# Designing a minibinder for a Chitinophaga ECF sigma factor

The target is an RNA polymerase sigma-70 factor of the ECF subfamily, from Chitinophaga.

Target sequence: MTKAEFLDHTMPHQGIIYKVVNIYAEYKEDKEDLLQEIWLQLWLSFPRFKFQSKVSTWMYQVALNTALTHIRKSATRDKHFKVVASMQHIDDNSERAEQERLLWDMIRSLKQAEKALILLYIEGISYREIAEITGESEGNVGVKLNRIKQKMKKDLITSAKIQQ

Starting binder: SDLEGMSPEERRRELARRKRSQRAIAVDQYAFLARLLIDIVNDDKGGEGDGDEVEDNQRTKTNLLLSFLRNHAKLKETVAEKRAAL

Structure prediction before any mutation:
Amino acid sequence: MTKAEFLDHTMPHQGIIYKVVNIYAEYKEDKEDLLQEIWLQLWLSFPRFKFQSKVSTWMYQVALNTALTHIRKSATRDKHFKVVASMQHIDDNSERAEQERLLWDMIRSLKQAEKALILLYIEGISYREIAEITGESEGNVGVKLNRIKQKMKKDLITSAKIQQ
Amino acid sequence: SDLEGMSPEERRRELARRKRSQRAIAVDQYAFLARLLIDIVNDDKGGEGDGDEVEDNQRTKTNLLLSFLRNHAKLKETVAEKRAAL
Repeated sequence: MTKAEFLDHTMPHQGIIYKVVNIYAEYKEDKEDLLQEIWLQLWLSFPRFKFQSKVSTWMYQVALNTALTHIRKSATRDKHFKVVASMQHIDDNSERAEQERLLWDMIRSLKQAEKALILLYIEGISYREIAEITGESEGNVGVKLNRIKQKMKKDLITSAKIQQ
Repeated sequence: SDLEGMSPEERRRELARRKRSQRAIAVDQYAFLARLLIDIVNDDKGGEGDGDEVEDNQRTKTNLLLSFLRNHAKLKETVAEKRAAL
């Protein structure tokens, strides 16, 4: 397998990797580490990918599995992570950044398996495919997604009123 | 970085390509968040409560959605402008 063949198949779908990284990693260095690890795992897995599923589905499977492994390793070494205090920002950048942070934080507050469910659902992946990717039953996917959406609805309303 | 050994023109094109890619990724992420928000706002099954509270919550959700979509449109416009310039 050549690097060019790998990139030709995967680069149209690279947005998958960045969304997974943003959901499962919180700060820049951790995001960069996870991003590189996902690309490595895709590269190592590509010779065995037989195109019996969509490339995007395969990429989600590899990226999500890699992210869960990364989370376990990061939690083990987590004692050195520290949030640096940040300054107030200009309203225009602050408004968009605040909206993005609100929604990303809502997703990040979910259990690790629930993050995968909501990510795949909003991407338009069918309940059947979500069940295949996550190992859940199709019925459980639907039940859990309804619960996740109700929780996020409540959190959204609460957060929006505080910001006002 | 892989910019070494490039002519000034090649370096300029590569940096522009990287910037377009970064913006396209940002647009994709923002579009994902917009779809999430639309899905949450359009889910009307949680309409329990008194009429004033339900109306206030719906107005809050609608205002947030409209603000988010406006900012998303601005982001997409910026990416399109940079593509046309290159």

Every structure and outcome here reflects a computer model's picture of the interface, not a laboratory measurement.

## The middle of helix 1 and the adjoining helix 2

The starting binder is the first incumbent, the design to beat. Its F32 lies against target K19, W104, I107, L119, I122 and E123, while its D39 hydrogen-bonds to target Y121 and forms a salt bridge with K149. What do F32R and D39Y do together?

Prediction: Modelled affinity falls sharply, and the mutant cannot be placed reliably on the target. Losing the aromatic ring, the salt bridge or both could be responsible.

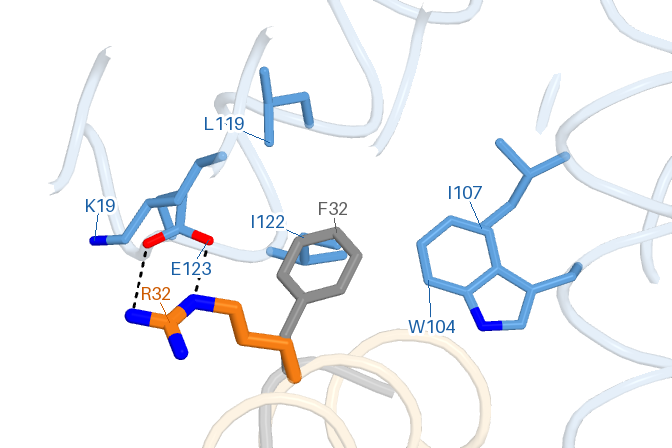
F32R, with the old side chain in gray, the new one in orange, and target residues including K19, W104 and I122 in blue. Dashes in these pictures mark polar contacts in a single prediction; the text goes by what most predictions agree on, which may be fewer bonds.

Binder L33 rests on target E100, L103 and W104, whereas binder R70 has no lasting partner. How does the pair L33N and R70N fare?

Prediction: The mutant is predicted to bind far more weakly, with no dependable bound arrangement. A polar amide probably suits this largely nonpolar patch poorly, though R70N may contribute.

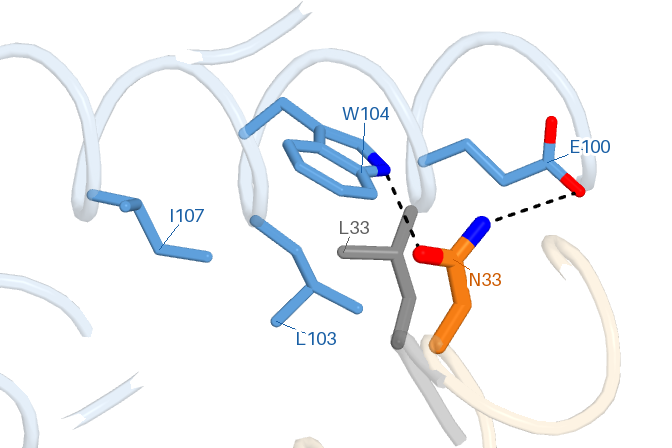
L33N beside target E100, L103, W104 and I107.

F32I puts a branched aliphatic side chain where the ring meets target W104 and I122. T60L replaces a threonine that only grazes target A160, K161 and Q164. What follows?

Prediction: Computed affinity drops steeply, and no trustworthy complex emerges. If position 32 is the cause, hydrophobic character alone is not enough there.

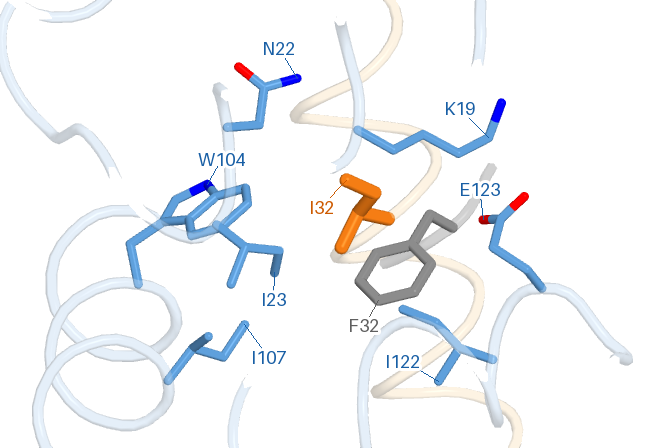
F32I among target residues including K19, W104, I107 and I122.

On helix 2, binder F68 leans on target Q99 and L103. What happens when F68Y adds a hydroxyl?

Prediction: Expected affinity is about the same, and the incumbent stays. Y68 keeps the contact with target L103 but not Q99, suggesting that either ring can serve.

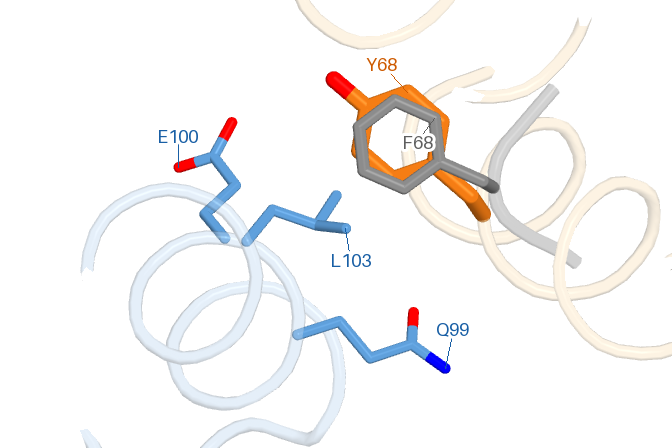
F68Y near target Q99, E100 and L103.

Binder D28 forms a salt bridge with target K19, which is also part of the surface beneath binder F32. What comes of D28G with F32V?

Prediction: Much weaker binding is predicted, and the binder's placement becomes uncertain. Glycine removes a charge and tends to loosen helices, while valine covers less surface than phenylalanine, so either could be costly.

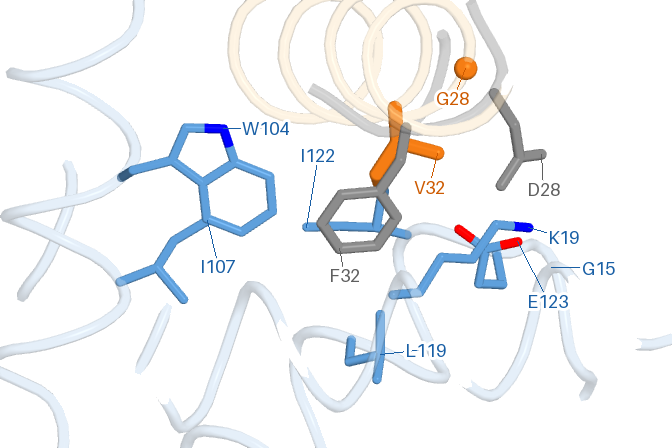
F32V and D28G with target residues including G15, K19, W104 and I122.

## The loop and the surface around target L103

In the binder's loop, D43 hydrogen-bonds to target Q150 and makes a backbone hydrogen bond with K153. Binder N71 touches target R96 and hydrogen-bonds to Q99. What is the effect of D43Q with N71L?

Prediction: Modelled affinity holds roughly level, so neither mutation is kept. Q43 lies against target K149, L71 finds no stable partner, and binder S67 loses its hydrogen bond to target E95. These polar contacts seem dispensable here.

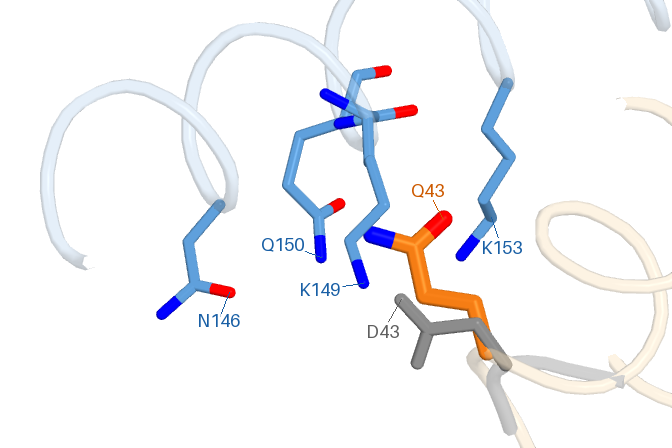
D43Q beside target N146, K149, Q150 and K153.

Binder L37 sits against target L103 and L156. How does the larger side chain of L37F do?

Prediction: The mutant is predicted to bind about as tightly as the incumbent and is set aside. F37 has the same partners. Binder I40 gains contact with target M152 while binder F68 loses target L103, perhaps an even trade.

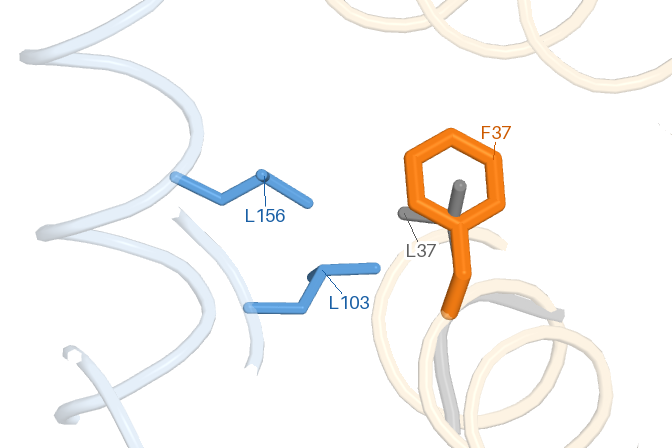
L37F with target L103 and L156.

Binder L64 touches target L156 from helix 2. What does the same exchange do here, as L64F?

Prediction: Computed affinity rises greatly, and this mutant becomes the incumbent. F64 keeps target L156 and also reaches Q99, L102 and L103. Binder I40 picks up target M152, and binder T60 meets target K161. The ring probably fills hydrophobic space that leucine leaves open.

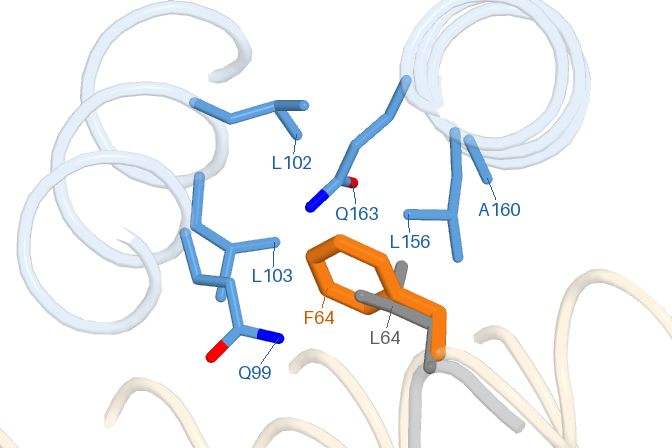
L64F among target Q99, L102, L103, L156, A160 and Q163.

Neither R23 in the binder's first helix nor G47 in its loop contacts the target consistently. What do R23Y and G47D change?

Prediction: The mutant is predicted to bind more tightly, and both mutations are carried forward. D47 forms a salt bridge with target K153, while Y23 only brushes target I90. Binder D43 hydrogen-bonds to target Q150 and binder F64 reaches target A160, although binder K61 sits near the like charge of target K153. The new salt bridge is a plausible cause, but G47D is not tested alone.

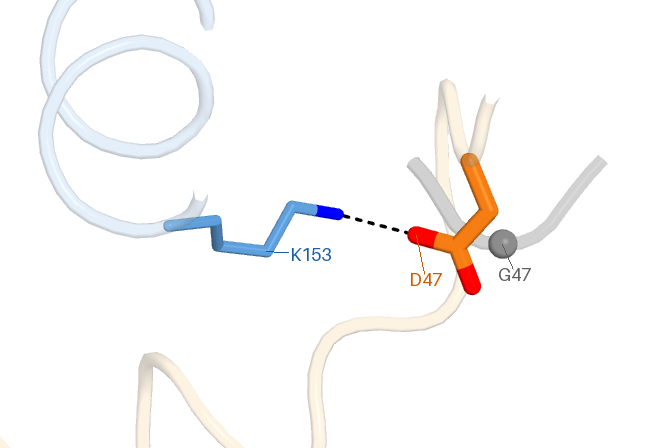
G47D with target K153.

## The far end of helix 2 and the face of helix 1

Binder L75 lies on target I90 and R96. What does the more flexible side chain of L75M bring?

Prediction: Expected affinity is essentially unchanged, and leucine stays. M75 meets the same residues, so this spot appears to accept either shape.

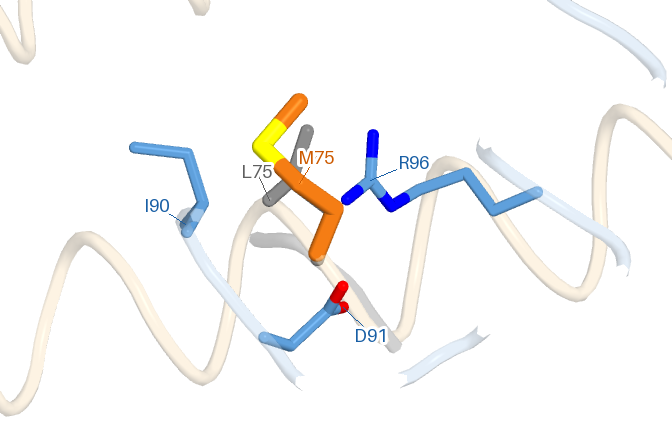
L75M near target I90, D91 and R96.

Binder F32 still spans target K19, W104, I107, L119, I122 and E123. What happens with F32N alone?

Prediction: Modelled affinity falls. N32 touches target I122 and hydrogen-bonds to E123 but gives up the rest of the patch. Among other shifts, binder R35 loses its salt bridge to target E123, and binder D28 comes close to that like charge. A hydrogen bond apparently cannot replace the ring's broad coverage.

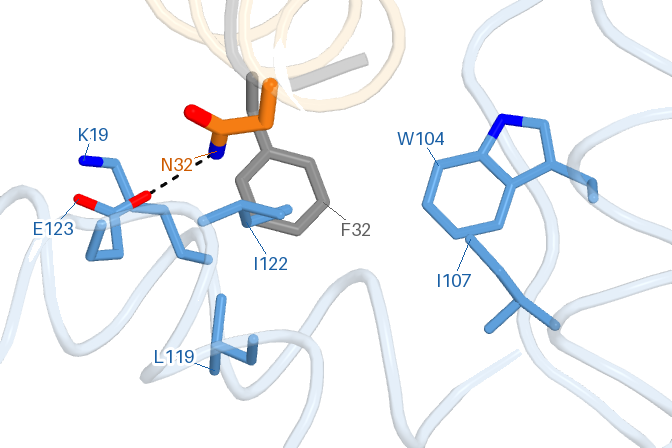
F32N among target K19, W104, I107, L119, I122 and E123.

One turn along, binder L36 nestles among target I107, I118, I122 and M152. How does the shorter L36V compare?

Prediction: Binding is predicted to be about as tight, and the incumbent is retained. V36 keeps only target I122, and binder F64 loses target A160. The contacts do not explain why this costs so little.

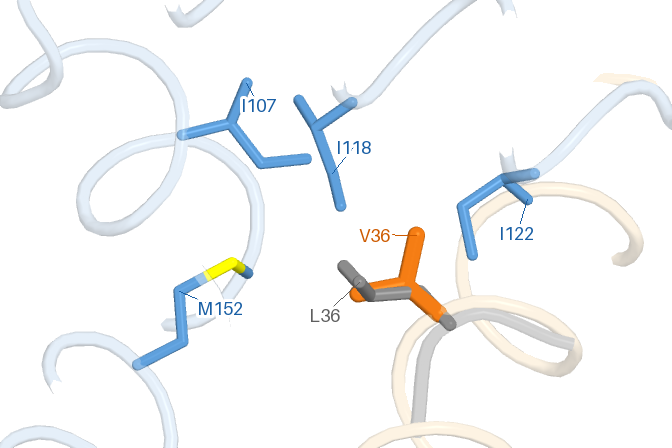
L36V with target I107, I118, I122 and M152.

Binder I40 contacts target M152 and K153, and binder K82 rests on target I90. What results from I40W with K82R?

Prediction: This mutant is predicted to bind more weakly. W40 lies against target K153, L156 and I157, and R82 has no regular partner. Binder N71 gains packing on target E95, but binder L36, L37 and D43 lose target I118, L156 and Q150, respectively. The bulky indole may displace its neighbors, though K82R could share the blame.

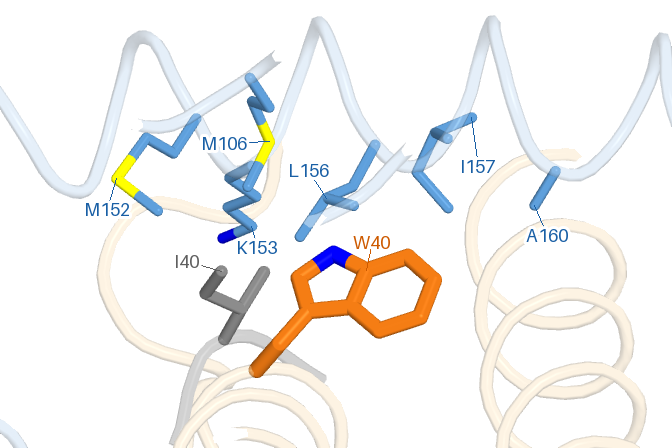
I40W among target residues including M152, K153, L156 and I157.

Binder Q22 makes no persistent contact, while binder L33 meets target E100, L103 and W104. Where do Q22L and L33Y lead?

Prediction: Computed affinity falls a long way. L22 stays free of the target, and Y33 touches target L103, W104 and I107. Binder F32 loses target W104 and E123, and binder L36 loses target I107, which suggests that tyrosine crowds the site.

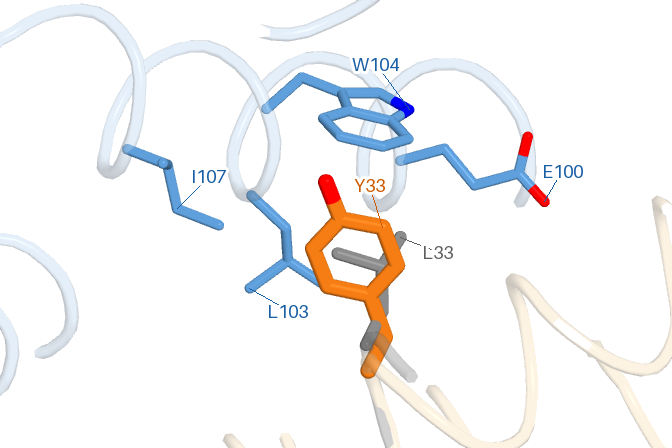
L33Y beside target E100, L103, W104 and I107.

## Both helices and the connecting loop

L33K places a positive charge where leucine touches target E100, L103 and W104. F64M replaces the ring lying on target Q99, L102, L103, L156 and A160. How does the combination fare?

Prediction: A large fall in affinity is predicted. K33 forms a salt bridge with target E100 and still touches L103 and W104, but M64 retains only target L156 and A160. Binder L36, D43 and T60 also lose interactions. Partly burying a charge and removing the ring may both hurt.

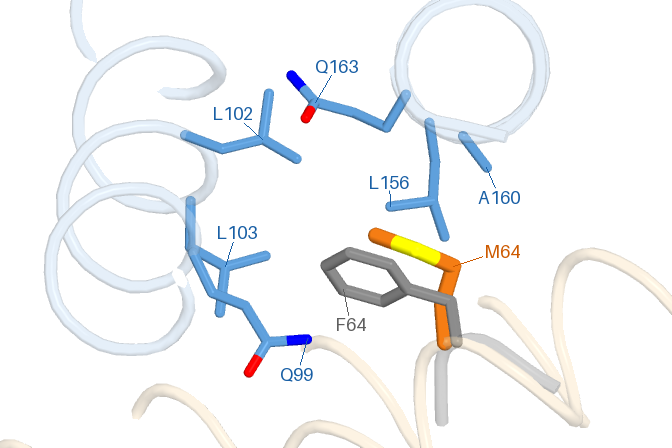
F64M among target Q99, L102, L103, L156, A160 and Q163.

Binder K45 makes backbone hydrogen bonds with target Q150 and K153. Binder N71 now hydrogen-bonds to target N93, E95 and Q99 and touches R96. What about K45R with N71D?

Prediction: Expected affinity falls. R45 keeps the backbone bonds and adds a hydrogen bond to target N146, but approaches the positive K149. D71 retains only its packing on target R96, and binder D43 loses a salt bridge to target K153. Since N71L is tolerated in an earlier pair, poorly placed charge may matter more than the lost hydrogen bonds.

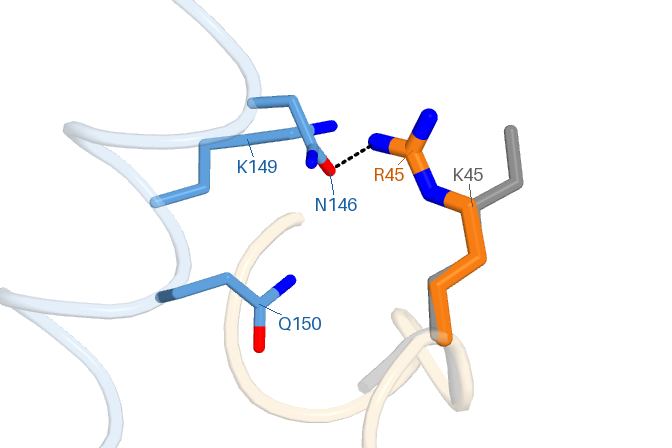
K45R near target N146, K149 and Q150.

Binder Y30 lies against target R96 and E100 and hydrogen-bonds to both, while binder I40 touches target M152 and K153. What do Y30S and I40L do?

Prediction: Modelled affinity rises, and the pair joins the incumbent. S30 only skims target E100, while L40 adds target K149 to the earlier partners. Binder F68 gains target E100 and binder T78 gains target D91, though binder F64 loses target L102. Leucine may fit better, or serine may make room for helix 2; their effects cannot be separated.

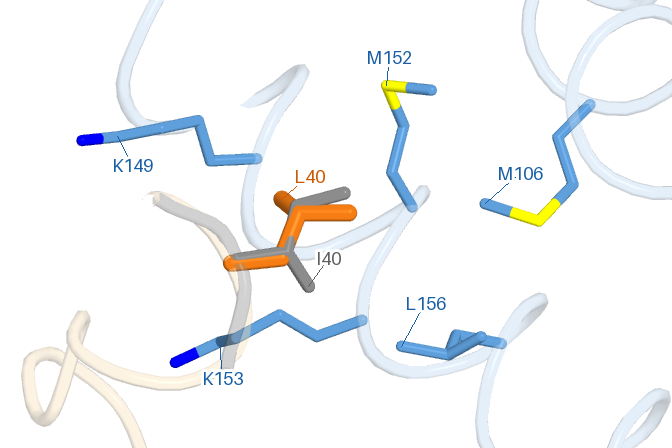
I40L among target M106, K149, M152, K153 and L156.

Binder F68 now rests on target Q99, E100 and L103. How does F68Y behave in this setting?

Prediction: Little change in affinity is predicted, so phenylalanine stays. Y68 keeps those partners and hydrogen-bonds to target E100, and binder F64 regains target L102. The new bond may merely repay the cost of taking polar groups out of water.

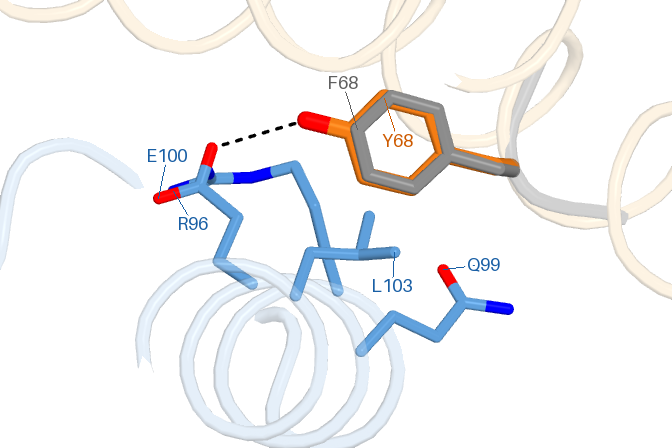
F68Y beside target R96, Q99, E100 and L103.

## The whole interface

The best design overall carries R23Y, Y30S, I40L, G47D and L64F. It is predicted to bind far more tightly than the start, with a confidently modelled interface.

Final binder: SDLEGMSPEERRRELARRKRSQYAIAVDQSAFLARLLIDLVNDDKGDEGDGDEVEDNQRTKTNFLLSFLRNHAKLKETVAEKRAAL

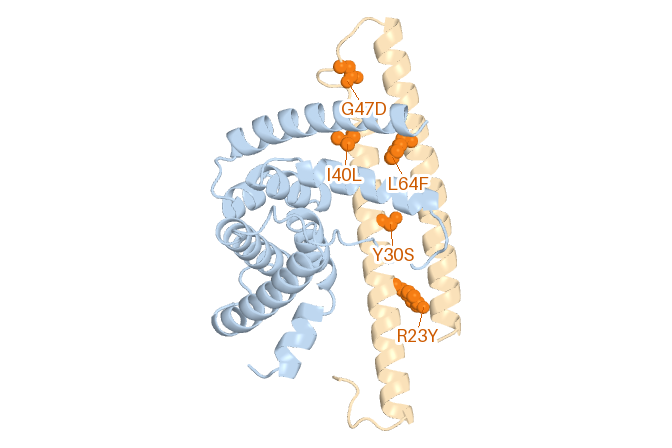
The final complex, with the target in pale blue, the binder in pale orange, and side chains that differ from the start as orange spheres.

The predictions favor a hydrophobic core built from both binder helices. Phenylalanine is preferred at 32, over target W104, L119 and I122, and at 64, between target L103 and L156; single mutations support both choices. Leucine looks best at 33, although its polar, charged and aromatic replacements are all tested alongside other mutations. A medium aliphatic side chain appears to suit 40, also on the evidence of pairs.

Around that core, the favored design matches charges: binder D28, D39, D47 and D56 face target K19, K149, K153 and K161, respectively, and binder R35 faces target E123. None of these pairings is tested in isolation. There is latitude elsewhere in the binder, with valine accepted at 36, phenylalanine at 37, tyrosine at 68 and methionine at 75.

The predictions argue against removing the rings at binder positions 32 and 64. More tentatively, they disfavor polar residues at 33, bulky aromatics at 33 or 40, and arginine at 45 combined with aspartate at 71. An added hydrogen bond or salt bridge should not be expected to make up for disturbed core packing.